Interviewer: The target is a Ribonuclease H1 N-terminal domain-containing protein from Penicillium.

Target sequence: MYVLYKGRVDRPTIFSSWASVHPRVTGVCGAEFKEVNNLEEARASMKAKGIKEYDEVIRSTVHGSHRKARGKYYAVALGKTTGIFEDWGEVENATKGVKYACQQRFDTESEAKEFIDDWNEAFADIWRQEIRDGLKDGWRVKSLDLDLASVLTKRSNEANAESDLVSRLNQLEVSKLAR

Starting nanobody sequence: EVQLVESGGGLVQPGGSLRLSCAASGRTYNIGNMAWFRQAPGQEREFVAGINLIGGFTLYADSVRGRFTNSRDNSKNTLYLQMNSLRAEDTAVYYCAAAEPLSLPGFFSPSAFDYWGQGTLVTVSS

In silico complex, binder last:
Amino acid sequence: MYVLYKGRVDRPTIFSSWASVHPRVTGVCGAEFKEVNNLEEARASMKAKGIKEYDEVIRSTVHGSHRKARGKYYAVALGKTTGIFEDWGEVENATKGVKYACQQRFDTESEAKEFIDDWNEAFADIWRQEIRDGLKDGWRVKSLDLDLASVLTKRSNEANAESDLVSRLNQLEVSKLAR
Amino acid sequence: EVQLVESGGGLVQPGGSLRLSCAASGRTYNIGNMAWFRQAPGQEREFVAGINLIGGFTLYADSVRGRFTNSRDNSKNTLYLQMNSLRAEDTAVYYCAAAEPLSLPGFFSPSAFDYWGQGTLVTVSS
């Protein structure tokens, strides 16, 4: 469990996955977070800081209290090559020399996949906020690459037609501004 | 480290076109964002156009929207800025900038960028 007090977040947040925290604190001046053993400790840490309004983002990969000794699945979320590997040599090649490479070992392929999905979602959330801030400052999004648009809309409900990606980003911005 | 070299600046008449290039070398896999900034005499550097290299999307300042186009050649680690319908107010030194993948806070701000080129002068004058 991770308690994020300050970073690339709208408010303090409890995360279950390092993949969700890594892009929100890495390279961020004044970032403040800590690792705790369970959700109860995370909530107590918020209370101890007098924080009453915070979010919780808890993934099914919270199996940390039960650990198998022989996990062979490596998730690389940020590297020269991203994906799931079973060979350390491939992981080393994918991450060597990459500043702030993000990778973790798991017992199952499903957990490794969820780690990468968590990282992509965190990265997409950060970019959605940067785009919203730019739109408020008078920017216009001229075009989107399909790969980024897929990442940005992956959490919007389902694998949808890619032709609507710009309108989805605009819809998110309009919904926020309507408040 | 990463090195950035701009080229393609010059003198052009109003309404003309110019294409800037920014060649990146060194540890280019540590670049997540690239951008063009410009600085006219007596002014602060201002954002012109940016590209996220992980996701491949581009953003533009309102002052250049519809006239300038960012594009990239991944095989050559080169960022291009196609500038059309140039105006006198586009006269400036144009800088290429690059940031690590997670140097995101205010990527419209010069302070969000870790690496800078030396600049290339664009003069729009009749």

Every structure and binding effect here is computed, not measured.

The first trial changes the binder with Y29→F in CDR1 and L104→Q in CDR3, numbering sequentially along each chain. Is that pair harmful or helpful?

Designer: Harmful, going by the prediction. Y29→F keeps the aromatic ring but removes its hydroxyl, while L104→Q replaces a hydrophobic side chain with a polar amide. Neither the starting design nor this variant can be placed reliably on the target, so I can't trace the decline to a contact. Both changes are dropped.

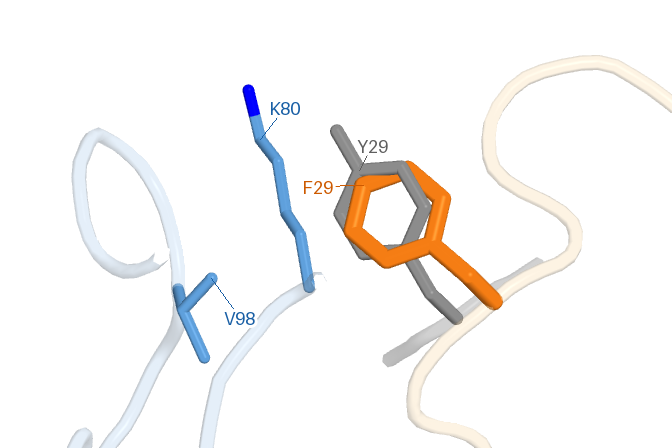
Y29→F is shown near target K80 and V98, with the old binder laid onto the new pose, the old side chain gray, the new one orange and target residues blue. Dashes in these pictures mark polar contacts in a single prediction; the text counts only contacts that most of the models share.

Interviewer: Should I expect G55→D in CDR2, together with F108→L in CDR3, to boost binding?

Designer: No, expect a decline. Aspartate adds a negative charge and restricts a backbone that glycine leaves flexible. Leucine keeps position 108 hydrophobic but gives up the flat ring. The binding geometry is uncertain before and after, and either change could be responsible. The starting design remains the running best.

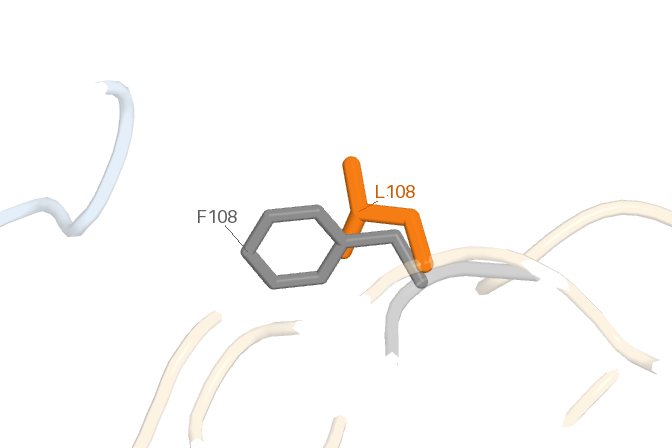
F108→L is shown with the old binder laid onto the new pose and no target residue near enough to draw.

Interviewer: How would binding shift if the binder took on N30→Y in CDR1 and N52→M in CDR2?

Designer: It would likely weaken, according to the prediction. Two small polar amides give way to larger, more hydrophobic side chains. Such groups generally pay off when they find a matching surface to bury against, and no dependable arrangement emerges to show that they do. Neither is kept.

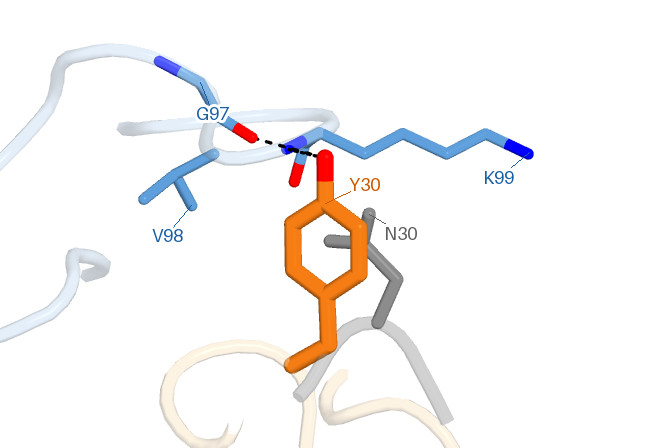
N30→Y is shown with target G97, V98 and K99.

Interviewer: What is your verdict on L102→E with S103→W, both in CDR3: a help, a hindrance, or neither?

Designer: A hindrance, as modelled. The pair puts a charge where there is a hydrophobic leucine, and a bulky ring where there is a small serine. That alters this stretch of the loop considerably, but with the binder's placement still unresolved, contacts can't explain the result. Both changes are discarded.

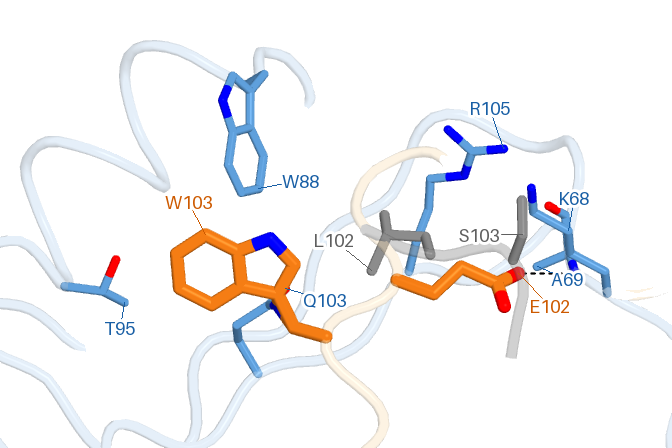
L102→E and S103→W are shown with target K68, A69, W88, T95, Q103 and R105, with the old binder laid onto the new pose.

Interviewer: Does N30→S alone give this binder better affinity than the running best has?

Designer: No, poorer predicted affinity. Serine is still polar, but it is shorter and lacks the amide's hydrogen-bonding pattern. This time the loss belongs to a single change, although I have no trustworthy picture of the complex to say why. N30 stays.

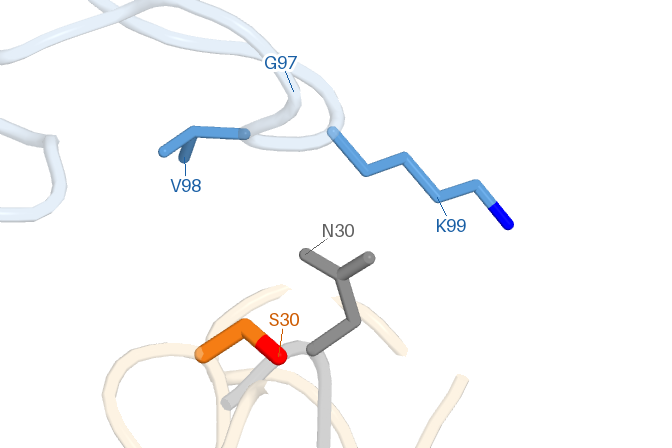
N30→S is shown beside target G97, V98 and K99.

Interviewer: Is N30→A combined with L102→Y harmful or helpful?

Designer: Harmful, the prediction suggests. Alanine removes side-chain hydrogen bonding at position 30, and tyrosine replaces the branched leucine with a larger ring tipped by a hydroxyl. How the binder sits remains unclear, and the two effects can't be separated. The running best is unchanged.

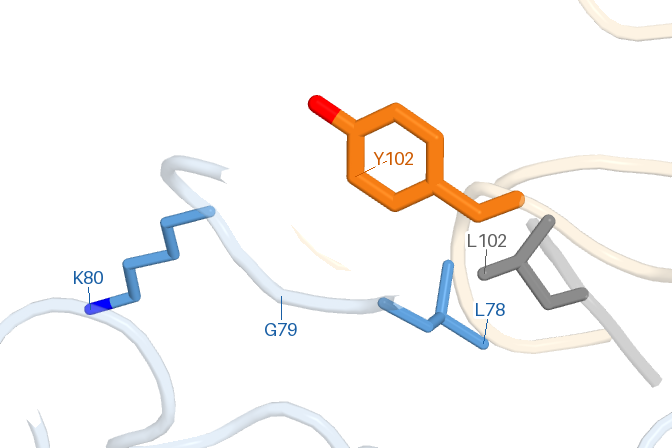
L102→Y is shown with target L78, G79 and K80, with the old binder laid onto the new pose.

Interviewer: Should I expect a boost from N30→K plus I54→V in CDR2?

Designer: No, a decline is expected. Lysine brings a long, positively charged side chain, while valine trims a carbon from isoleucine. Again there are no reliable contacts to interpret. Tyrosine, serine, alanine and lysine at position 30 all appear in poorer designs, though only serine is tested alone. Neither change carries forward.

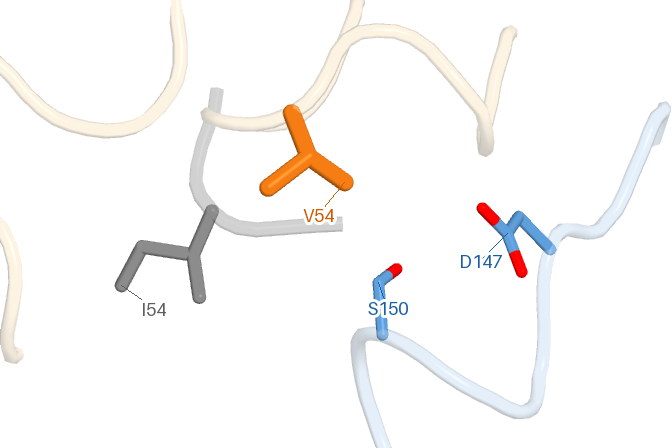
I54→V is shown with target D147 and S150, with the old binder laid onto the new pose.

Interviewer: How would binding shift with just Y29→D?

Designer: It is predicted to weaken. A broad aromatic side chain becomes a short acidic one, which offers less packing surface and is costly to bury. That is only general chemistry, since this variant also has no well-defined position on the target. We still hold the starting sequence.

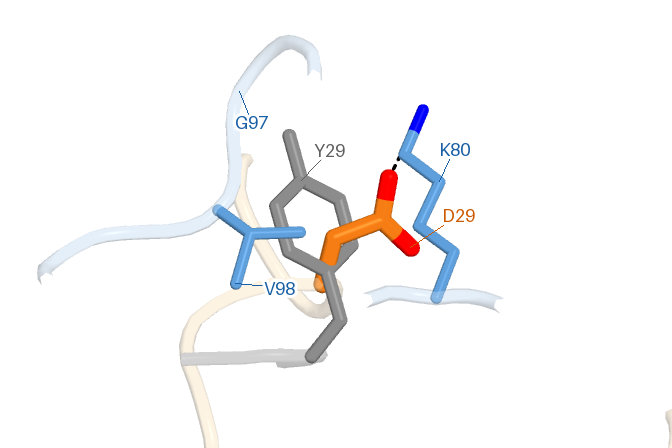
Y29→D is shown with target K80, G97 and V98.

Interviewer: Could you give me your verdict on G55→L with F57→W, both in CDR2: a help, a hindrance, or neither?

Designer: A help, and a large one in the prediction. The binder now takes up a well-defined position. Its L55 rests against target F123, A124 and W127, while its W57 meets target A124, W127, I131 and V151.

Target F123, A124, W127 and I131 form a hydrophobic face along a helix. Leucine supplies a nonpolar side chain where glycine has none, and tryptophan offers a broader ring system than phenylalanine. I infer that together they cover this face well enough to anchor the binder, though I can't divide the credit. Both changes go into the new running best.

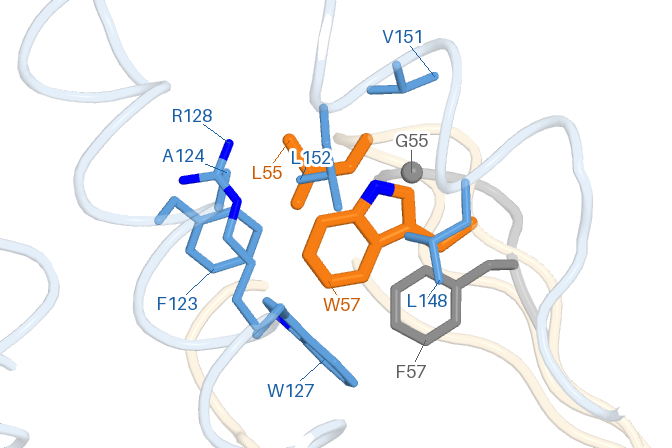
G55→L and F57→W are shown with target F123, A124, W127, R128, L148, V151 and L152.

Interviewer: Does adding Y29→R in CDR1 and G106→N in CDR3 give better affinity than that running best has?

Designer: No, the computed affinity is far poorer. Binder Y29 lies against target K80 and V98. Arginine still reaches both, but puts its positive charge close to that of K80. At position 106, glycine has no consistent contact, whereas asparagine makes a backbone hydrogen bond to target E130.

Repulsion near the lysine is a plausible cause, though losing glycine's flexibility could also matter. The added hydrogen bond doesn't rescue the pair, and both are dropped.

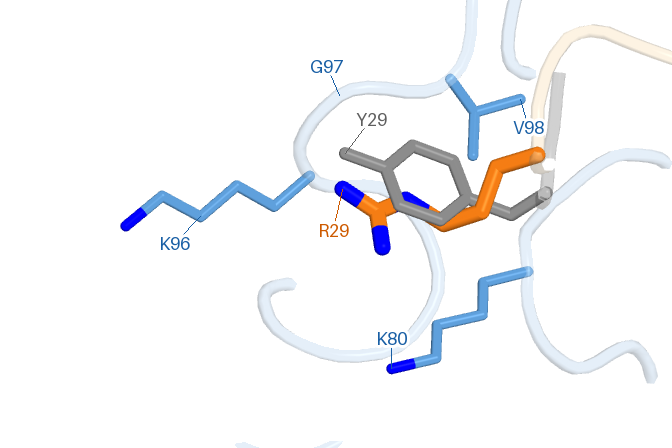
Y29→R is shown with target K80, K96, G97 and V98.

Interviewer: Is W57→D in CDR2, along with F107→Y in CDR3, harmful or helpful?

Designer: Very harmful, by the prediction. In the running best, binder W57 covers target A124, W127, I131 and V151, and binder F107 leans on target E130 and G134. With these changes, the binder can no longer be placed with confidence.

My main suspect is the aspartate, which removes a large ring and brings a charge to a hydrophobic patch. Tyrosine adds only a hydroxyl, but its effect isn't isolated. The running best stands.

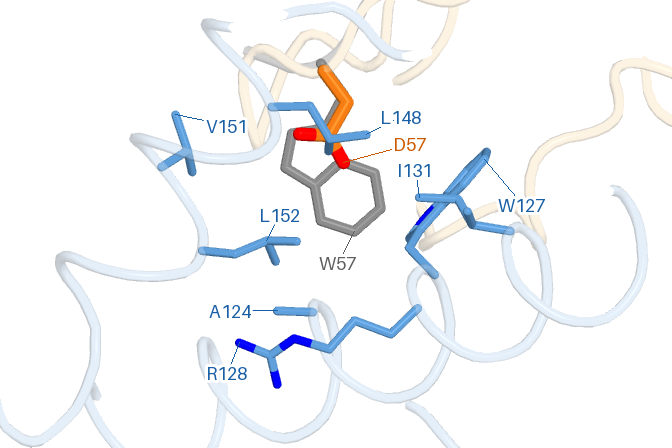
W57→D is shown with target A124, W127, R128, I131, L148, V151 and L152, with the variant laid onto the earlier design's pose.

Interviewer: Should I expect L55→P and F108→Y to boost binding?

Designer: No, expect a steep decline. Binder L55 touches target F123, A124 and W127, whereas proline holds no lasting contact. Binder Y108 does reach target W139, where F108 has no steady partner in this running best. Elsewhere, though, binder I54 loses target W119, and binder P101 loses target L78.

Proline constrains the backbone, so it may reshape CDR2 as well as remove leucine's packing. That would fit the wider losses, although the tyrosine could contribute too. Neither is retained.

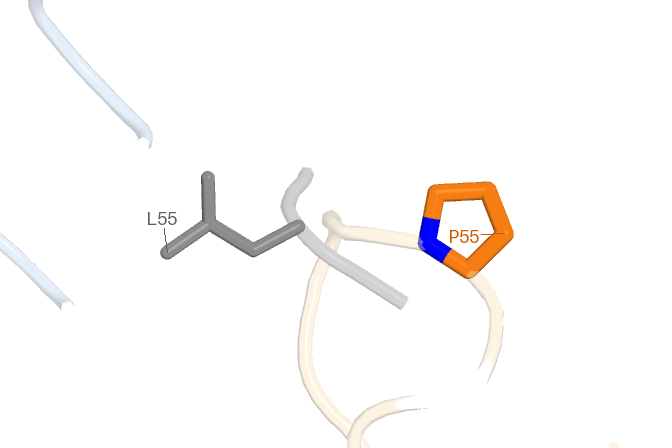
L55→P is shown with the old binder laid onto the new pose and no target residue close enough to draw.

Interviewer: How would binding shift if the binder took on F107→K?

Designer: It would probably strengthen, the prediction says. Phenylalanine sits against target E130 and G134. Lysine lies along target G134, D137 and W139, forms a salt bridge with D137, and hydrogen-bonds through its backbone to W139.

This spot seems to suit a side chain with a nonpolar stem for packing and a positive tip for the nearby acid, which phenylalanine cannot pair with. As the only change, K107 earns the credit, and it joins L55 and W57 in the running best.

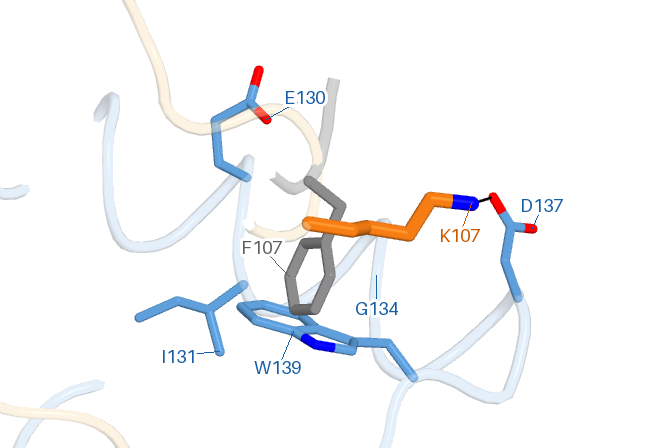
F107→K is shown with target E130, I131, G134, D137 and W139.

Interviewer: What is your verdict on S103→K with G106→R in CDR3: a help, a hindrance, or neither?

Designer: A predicted help. Position 103 has no persistent target contact as either serine or lysine. Binder G106 only grazes target E130, while R106 makes a backbone hydrogen bond to it. Elsewhere, binder T58 gains a backbone hydrogen bond to target D145, and binder N30 loses its bond to the backbone of target G97.

The contacts explain this only partly. Extra positive charge might suit the nearby acidic residues, but neither new side chain forms a salt bridge. Asparagine at 106 also bonds to E130 in the much poorer design carrying Y29→R, so that bond is no guarantee. K103 and R106 enter the running best together.

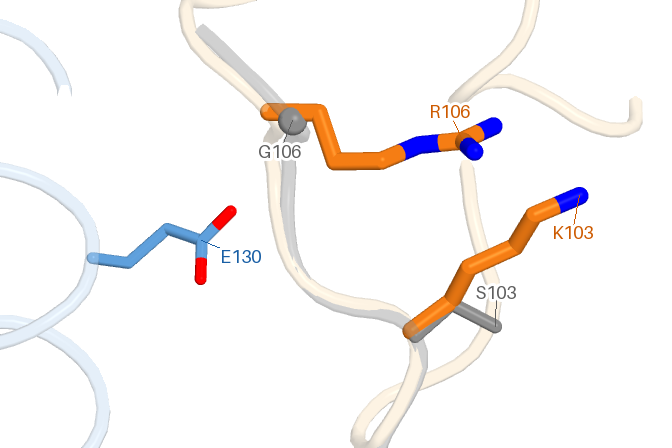
S103→K and G106→R are shown with target E130.

Interviewer: Does E100→Q with F108→W, both in CDR3, give better affinity than the running best has?

Designer: No, much poorer affinity is predicted. Binder E100 forms a salt bridge with target K99. Glutamine still touches that lysine but loses the charge pairing. Binder F108 by now contacts target W127 and W139, and tryptophan has the same partners.

Other contacts rearrange. Binder T58 loses its backbone hydrogen bonds to target S143 and D145, and binder L59 leaves target I131. In exchange, binder N30 regains its bond to target G97, and binder W57 and Y60 pick up packing against target V151 and D145, respectively. The missing salt bridge could explain the drop, as could a bulkier ring displacing the binder. Both changes are rejected.

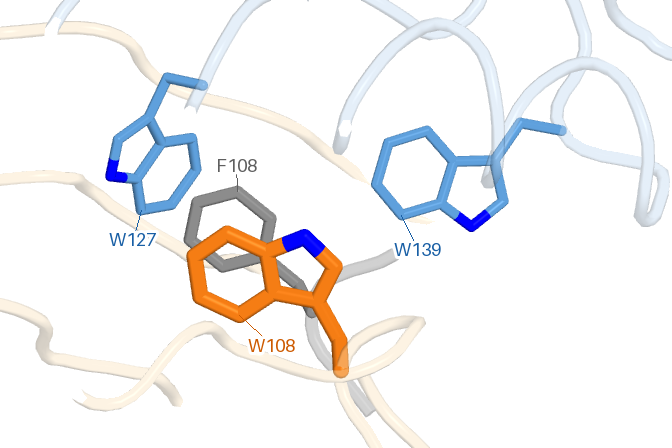
F108→W is shown with target W127 and W139.

Interviewer: Which design comes out best overall?

Designer: The one carrying G55→L, F57→W, S103→K, G106→R and F107→K. It is predicted to bind far better than the start, with a confidently modelled interface.

Its sequence is: EVQLVESGGGLVQPGGSLRLSCAASGRTYNIGNMAWFRQAPGQEREFVAGINLILGWTLYADSVRGRFTNSRDNSKNTLYLQMNSLRAEDTAVYYCAAAEPLKLPRKFSPSAFDYWGQGTLVTVSS

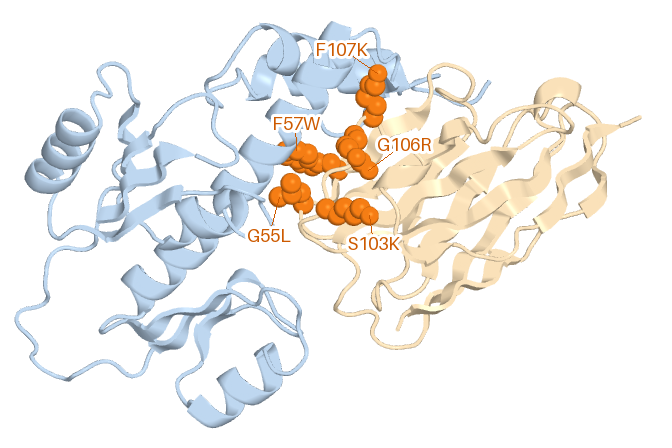
The whole final complex is shown with the target pale blue, the binder pale orange and the side chains that differ from the start as orange spheres.

Interviewer: What does this target want from a binder?

Designer: The predictions favor hydrophobic coverage of the target helix around F123, A124 and W127. Binder L55 and W57 provide it with a branched aliphatic side chain and a broad aromatic one, supported by I54, L59 and F108. Binder L102 and L104 extend the nonpolar packing to target residues including L78 and I126, although no trial isolates their contributions.

Around that core, they favor complementary charges: lysine at binder 107 for target D137, and probably an acid at binder 100 for target K99. Binder K103 and R106 are favored as a pair, for less certain reasons. They also favor keeping binder Y29 against target K80 and V98, and the best design has backbone hydrogen bonds from binder T58 and Y60 to the target stretch from K142 to D145.

What to avoid is inferred mostly from paired changes: aspartate or proline at binder 55, aspartate at 57, a positive charge at 29 beside target K80, and neutralizing E100 while enlarging F108. Y29→D and N30→S are each disfavored alone, though only in the starting design, whose placement is uncertain.